# A nanobody against an archaeal pentapeptide repeat protein

The target is a pentapeptide repeat-containing protein from an archaeon.

Target sequence: MEIEQHGKTYEIKPGADLKGANLERADLKGANLERADLLGADLYFANLKEADLRGADLKEANLLGANLKGAYLEEADLEGANLYGAYLEEADLLGANLKEADLRQANLLEANLEDIMYSAETQYSEGSILDNYIKKKSIKI

Starting nanobody, numbered sequentially along the chain: EVQLVESGGGLVQAGGSLRLSCVASGINVALDPLAWYRQPPGNERDWVATILFDRTDYADSVKGRFTVSRDNAKNTLYLQMNSLEPEDTATYYCWDYYHEIWGQGTLVTVSS

The two are predicted to dock like this:
């Protein structure tokens, strides 16, 4: 699969090298990006609905306002990613790395948050699903 | 269900101003990521402006001339267009990134 964005052609496939790619507002709905390198990619308002991002490197990616509804993010590395206002409804985040990620205003309704990694620097809204999940984990045991 | 309805288009002289409205139903304008796009005659839709919460962003071609805003009480998105140029002639659409729906569009014609 190939897409054209901002005068460049990007190859969309498992393991794709998309480091630093400018994918702002790209239509990547249902794209197969399993284990892709998206380090520092710009996915500002991209459509990633139902995309396969399992094991992808999304460290420091800009996902502000991105639509990730139903996306497969199992074991994805989102360390330091900007997910402010992202739509993660029904997304599968099993084992995802959210250390230092910004999830303020993200919609996590029905997301699978099992085994996520997070840190004191991970940002999330008070009273959010992630806030409740973290509080519940800190009380458990 | 979710619906977006644009209005406020029309014929205007170069250098003039218009304000477009997009009235939303079935969504909360305050919460959804919303945009204005435009389709010049015979061309593809081009991104114009985006708003999410209190963040706004603009295409380079309209920066300083266009302002996106909203009125949450009226559940309405606006596009204020100043210093209009003939190149701004297009059908203007509002877009909801989350619900993936378009409005019907409103035509803006800028004469020289």
């Amino acid at each position: 699969m190939e897409i054209e964005q901002h005068g460049k052609t990007y190859e969309i496939k498992p393991g794709a090298d998309l480091k630093g790619a400018n994918l702002e507002r790209a239509d990547l709905k249902g794209a197969n990006l399993e284990r892709a390198d998206l380090l520092g990619a710009d996915l500002y308002f991209a459509n990633l609905k139902e995309a396969d991002l399992r094991g992808a490197d999304l460290k420091e990616a800009n996902l502000l306002g991105a639509n990730l509804k139903g996306a497969y993010l199992e074991e994805a590395d989102l360390e330091g990613a900007n997910l402010y206002g992202a739509y993660l409804e029904e997304a599968d985040l099993l084992g995802a790395n959210l250390k230092e990620a910004d999830l303020r205003q993200a919609n996590l309704l029905e997301a699978n948050l099992e085994d996520i990694m997070y840190s004191a620097e991970t940002q999330y809204s008070e009273g959010s699903i992630l806030d409740n999940y973290i509080k519940k984990k800190s009380i458990k045991i | 269900e979710v619906q977006l309805v644009e209005s406020g288009g029309g014929l205007v002289q170069a250098g003039g101003s218009l304000r477009l409205s997009c009235v939303a139903s079935g969504i909360n304008v305050a919460l959804d990521p919303l945009a204005w796009y435009r389709q010049p005659p015979g061309n593809e839709r081009d991104w114009v402006a985006t708003i999410l919460f209190d963040r706004t962003d603009y295409a380079d071609s309209v920066k300083g001339r266009f302002t996106v805003s909203r009125d949450n009480a009226k559940n309405t998105l606006y596009l204020q267009m100043n210093s209009l140029e003939p190149e701004d002639t297009a059908t203007y659409y509002c877009w909801d990134y989350y619900h993936e729906i378009w409005g019907q569009g409103t035509l803006v014609t800028v004469s020289s």

All structures and effects of edits are inferred from computational predictions, not measured.

## CDR1 and its neighboring loops

Problem 1. What does D32L/R55I, which removes a charge from both CDR1 and CDR2, do to the starting design?

Solution. The modelled interaction gets stronger, and this design becomes the reference, the basis for further edits. Binder L32 rests against target Y87, which D32 only grazed, while I55 keeps the arginine's contacts with target L64 and Y84. Nonpolar side chains plausibly suit these hydrophobic partners, though neither edit is tested alone.

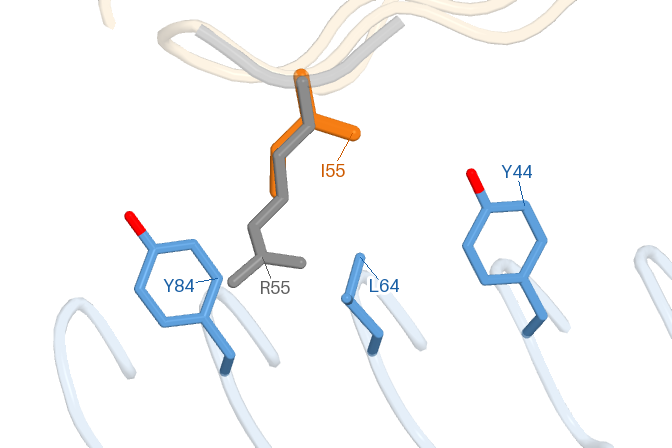
R55I near target Y44, L64 and Y84, with the old side chain gray, the new one orange and target residues blue. In every panel, a dashed line is a polar contact in that particular model; the text follows the consensus of the predictions, so the two can differ.

Problem 2. How does P33V/I55W, in the same loops, compare with the reference?

Solution. Computed binding drops sharply, so the reference stays. Binder V33 adds contact with target G65 and a backbone hydrogen bond to target Y87, but binder L31 loses its own bond to that tyrosine. The bulky W55 gives up target L64, and binder D57 leaves target Y44, suggesting that both loops shift.

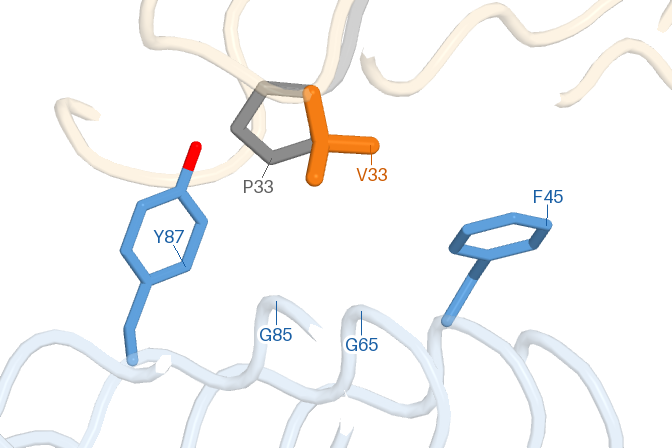
P33V beside target F45, G65, G85 and Y87.

Problem 3. What if P33V comes with a CDR2 tryptophan elsewhere, as P33V/T50W?

Solution. The calculation strongly disfavors the pair. In the reference, binder P33 and T50 both lie against target F45. Larger residues may crowd that ring, but the variant cannot be placed reliably enough to tell.

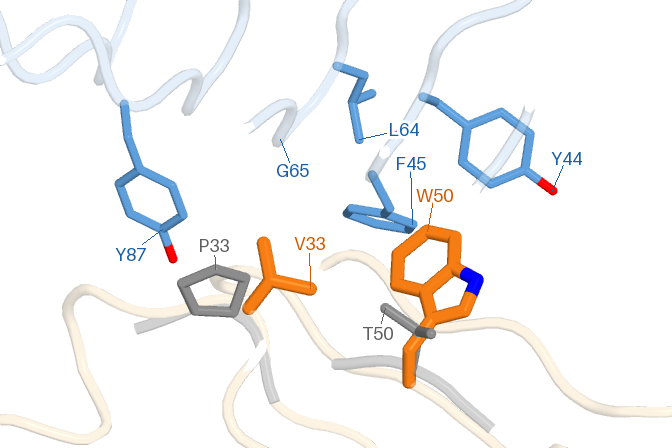
P33V/T50W with target Y44, F45 and Y87.

Problem 4. How does P33F/Y97F, which puts phenylalanines in CDR1 and CDR3, fare?

Solution. It is predicted to destabilize the complex greatly. Both original residues touch target F45, and the backbone of binder Y97 hydrogen-bonds to target N67. No dependable arrangement emerges for the variant, so crowding is again only a guess.

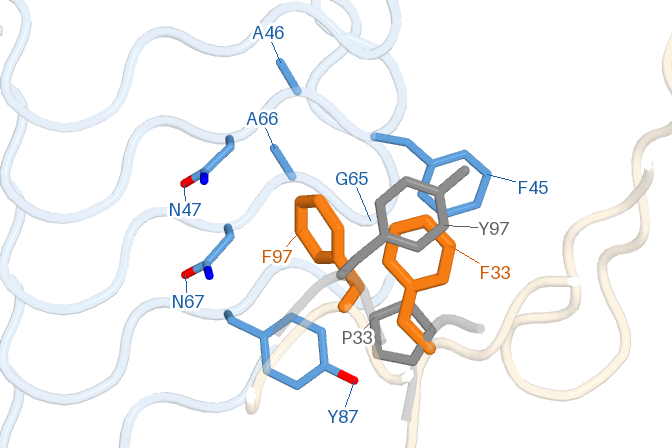
P33F/Y97F with target F45, N67 and Y87.

## CDR3 and its partners in CDR1 and CDR2

Problem 5. What follows from D57P/Y98V, in CDR2 and CDR3?

Solution. Computed binding is about level, and the reference is retained. Binder P57 still touches target Y44 but cannot hydrogen-bond to it. V98 keeps the backbone bond to target N67 and contact with Y87, while losing target K69 and E89. Those last contacts appear dispensable here.

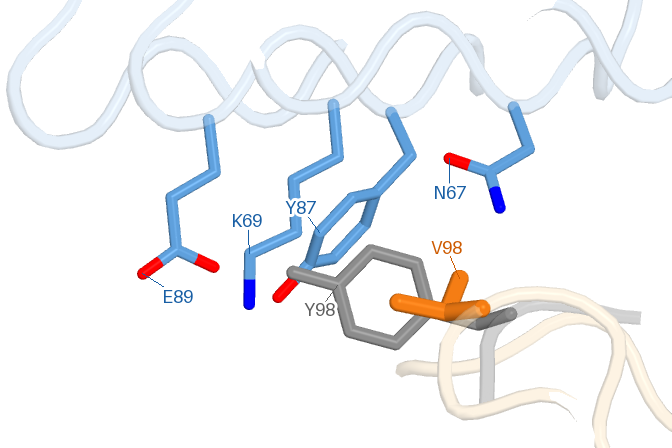
Y98V near target N67, K69, Y87 and E89.

Problem 6. F53Y/Y97F adds a hydroxyl in CDR2 and removes one in CDR3. What happens?

Solution. The modelled interaction becomes much weaker. Binder Y53 keeps target Q105 and adds Y84, while F97 stays on target F45 but loses the backbone bond to N67. That loss may matter, and it suggests a loop shift, since the edit leaves the backbone chemically unchanged.

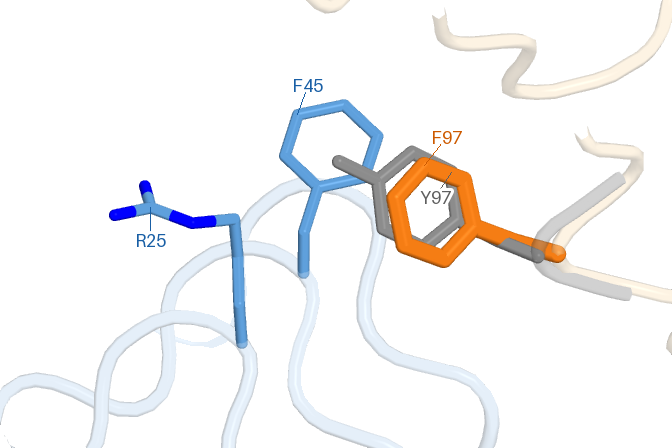
Y97F beside target R25 and F45.

Problem 7. What is the effect of trimming a side chain in each of these loops with T50S/Y98F?

Solution. Computed binding goes down. Binder S50 still meets target F45, and F98 keeps the tyrosine's contacts except the hydrogen bond to target E89. Step 5 lost that bond without evident cost, so the missing threonine methyl is a plausible, though unproven, cause.

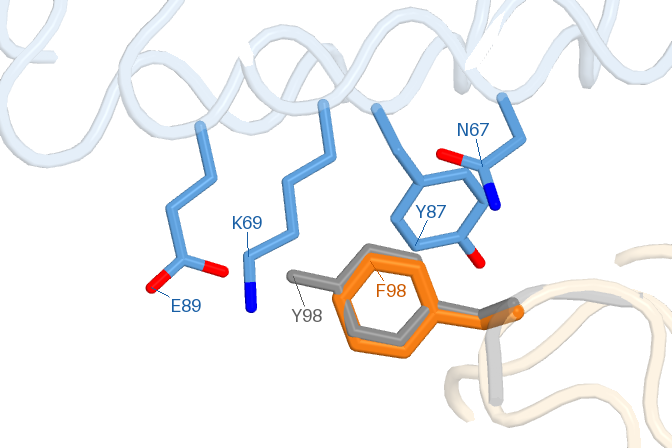
Y98F near target N67, K69, Y87 and E89.

Problem 8. How do smaller residues in CDR1 and CDR3, P33A/Y97N, affect the complex?

Solution. They are predicted to stabilize it, and both enter the reference. Binder N97 keeps the contacts with target F45 and N67 and adds hydrogen bonds to the backbone of target F45 and G65. A short amide is well suited to pairing with exposed main chain. Binder A33 stays on target F45 but releases Y87.

Nearby, binder T50 gains packing and a hydrogen bond with target Y44, and binder L52 reaches target L64. Together these gains seem to outweigh the loss of binder L31's bond to target Y87 and of binder Y98's contact with target K69.

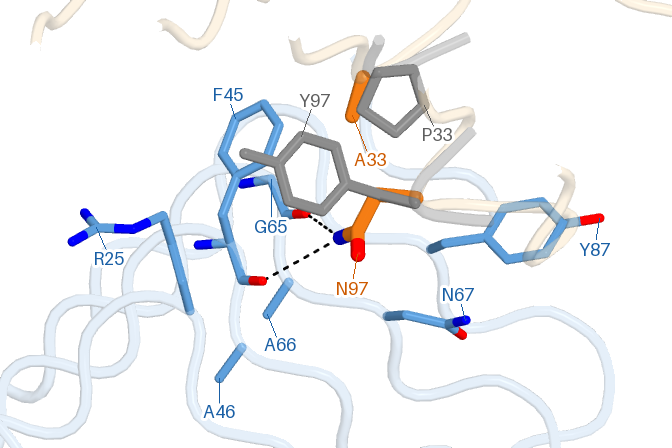
P33A/Y97N among target F45, G65, N67 and Y87.

Problem 9. What does D57Y/N97S, in CDR2 and CDR3, do to this reference?

Solution. The modelled interaction weakens. Binder Y57 spreads over target Y44, F45 and L64, but binder T50 loses Y44 and I55 loses L64. S97 retains only the backbone bond to target N67, probably being too short to reproduce the asparagine's other bonds.

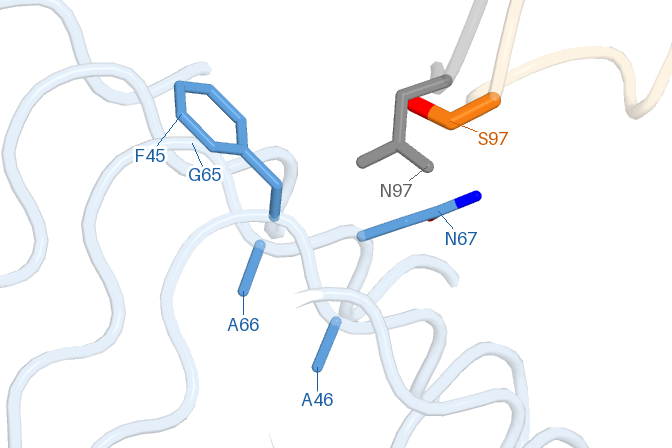
N97S beside target F45, G65 and N67.

Problem 10. Does D57T/Y98F, in the same loops, change computed binding?

Solution. Hardly at all, so neither edit is kept. Binder T57 removes a negative charge near target E24 and hydrogen-bonds to Y44. F98 trades a bond to the backbone of target G85 for contacts with G65 and N67. Binder L52 slips off target F45, so gains and losses may cancel.

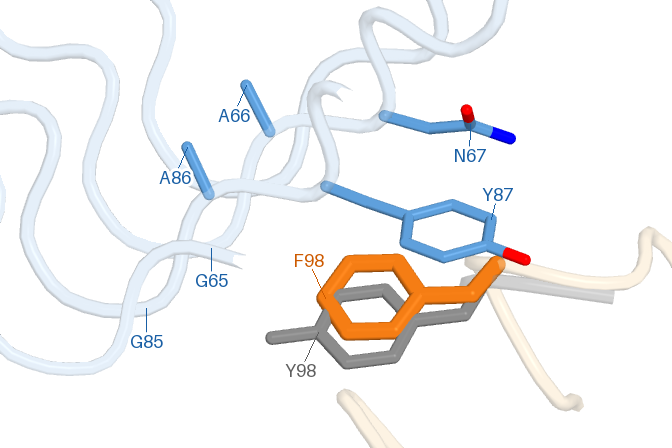
Y98F among target G65, N67, G85 and Y87.

## The base of CDR2

Problem 11. How does T50Y/D57R, entirely within CDR2, fare?

Solution. The calculation disfavors it. Binder R57 forms a salt bridge with target E24, but Y50 loses the threonine's hydrogen bond and packing with target Y44, and binder N97 no longer lies against target F45. Matching the charge apparently cannot make up for the poorer fit.

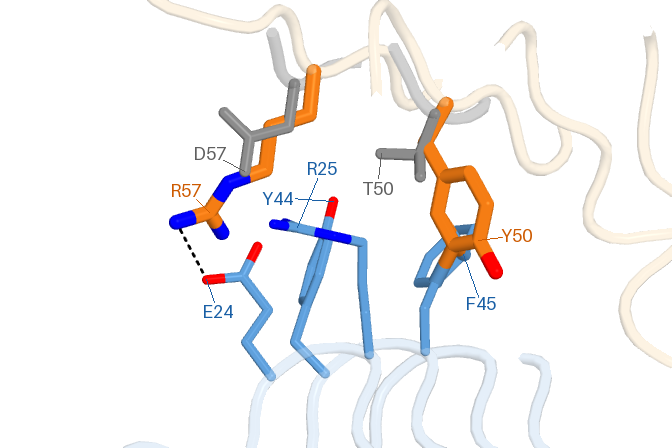
T50Y/D57R near target E24, R25, Y44 and F45.

Problem 12. What about T50F/E100N, which enlarges a CDR2 residue and neutralizes one in CDR3?

Solution. Computed binding falls steeply. The edits remove the hydroxyl that bonds to target Y44 and the carboxylate that pairs with target K29 and K49 and bonds to N47. Either loss could matter, but the variant's placement is too uncertain to interpret.

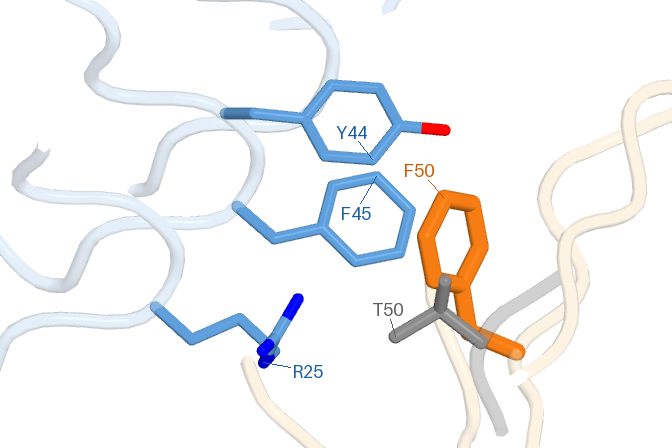
T50F with target R25, Y44 and F45.

Problem 13. What happens when T50F has a CDR2 neighbor as its partner, in T50F/L52I?

Solution. The pair is predicted to destabilize the complex. Binder F50 touches target Y44, F45 and L64 but cannot supply the threonine's hydrogen bond. The β-branched I52 leaves target F45 and L64 for G85. Added hydrophobic bulk seems a poor substitute for the original shapes.

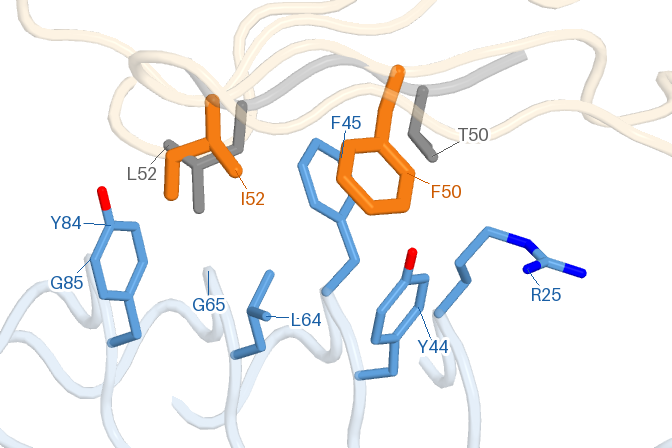
T50F/L52I among target Y44, F45, L64 and G85.

## The loops around the target's aromatic patch

Problem 14. What results from F53Y/Y98R, which adds a hydroxyl to CDR2 and a positive charge to CDR3?

Solution. The modelled interaction gets far weaker. Binder Y53 keeps target Y84 and Q105. R98 stays on target Y87 and loses the bond to G85, but gains a backbone bond to N67 and a salt bridge with E89. These contacts do not explain the drop. F53Y also features in step 6, which casts suspicion on it without isolating it.

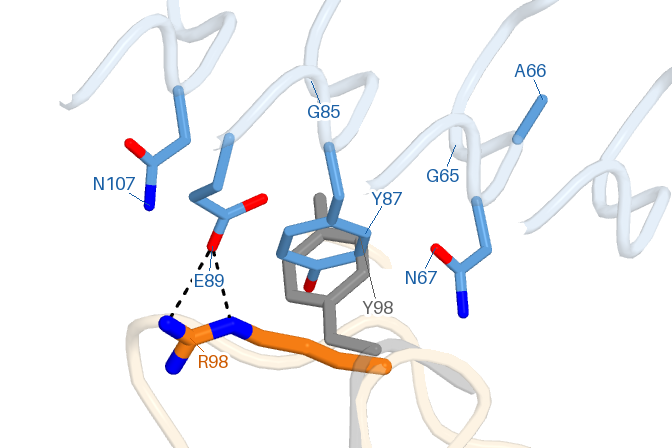
Y98R near target N67, G85, Y87 and E89.

Problem 15. How does V29I/Y98F, in CDR1 and CDR3, compare with the reference?

Solution. Computed binding goes up, and both edits are carried forward. Binder F98 gives up the bond to target G85, lies against G65, N67 and Y87, and bonds to N67 through its backbone. Binder residue 29 has no lasting target contact before or after. F98 makes the same contacts in step 10 with no net gain, so the partner edit seems to matter, with I29 perhaps acting through loop shape.

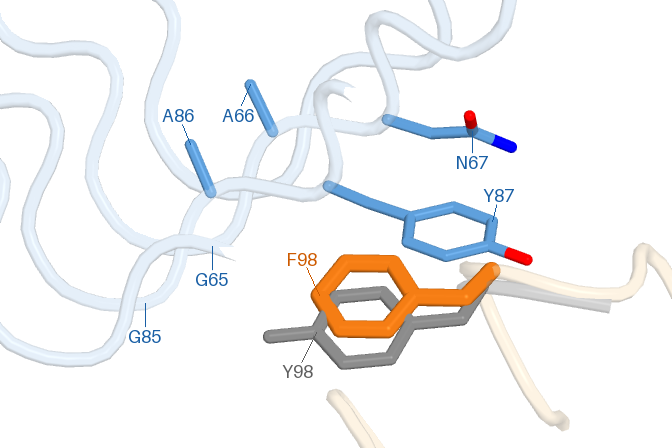
Y98F beside target G65, N67, G85 and Y87.

Problem 16. What does A33L/I51V, in CDR1 and CDR2, do?

Solution. It is heavily disfavored by the calculation. Binder L33 reaches target G65 as well as F45, while V51 loses a marginal contact with F45. Hydrogen bonds vanish between binder T50 and target Y44, and between binder N97 and the backbone of target F45. Leucine may be wedging these partners apart.

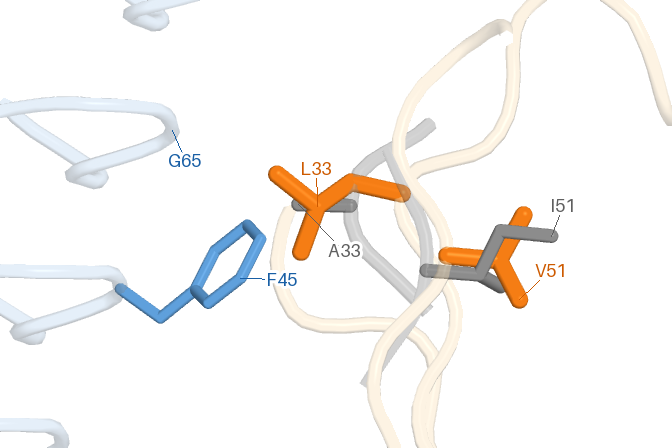
A33L/I51V with target F45 and G65.

## The whole interface

The best design is the reference from step 15. It carries V29I/D32L/P33A/R55I/Y97N/Y98F, and its confidently modelled interaction is much stronger than that of the start.

Final sequence: EVQLVESGGGLVQAGGSLRLSCVASGINIALLALAWYRQPPGNERDWVATILFDITDYADSVKGRFTVSRDNAKNTLYLQMNSLEPEDTATYYCWDNFHEIWGQGTLVTVSS

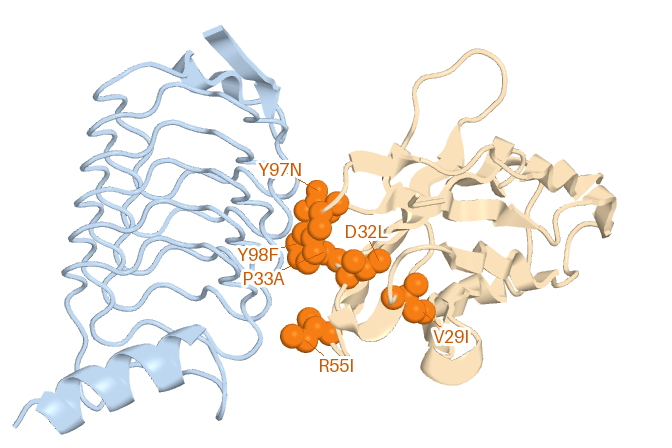
The final complex, with the target pale blue, the binder pale orange and side chains that differ from the start as orange spheres.

The predictions favor compact residues around target F45: alanine at binder position 33, threonine at 50 to bond with target Y44, and asparagine at 97 to bond with the target backbone. Around these they favor nonpolar packing, with binder L52 on target F45 and G85, F53 on target Y84 and Q105, I55 on target L64 and Y84, and F98 on target G65, N67 and Y87. The best design also retains framework W47 against target R25 and the acidic E100 beside target K29 and K49.

Because the edits come in pairs, preferences at single positions remain inferences. Position 57 appears tolerant of proline or threonine, and new salt bridges to target E24 or E89 bring no net predicted gain. The calculations argue against valine or larger residues at 33, aromatics or serine at 50, tyrosine at 53, and phenylalanine or serine at 97.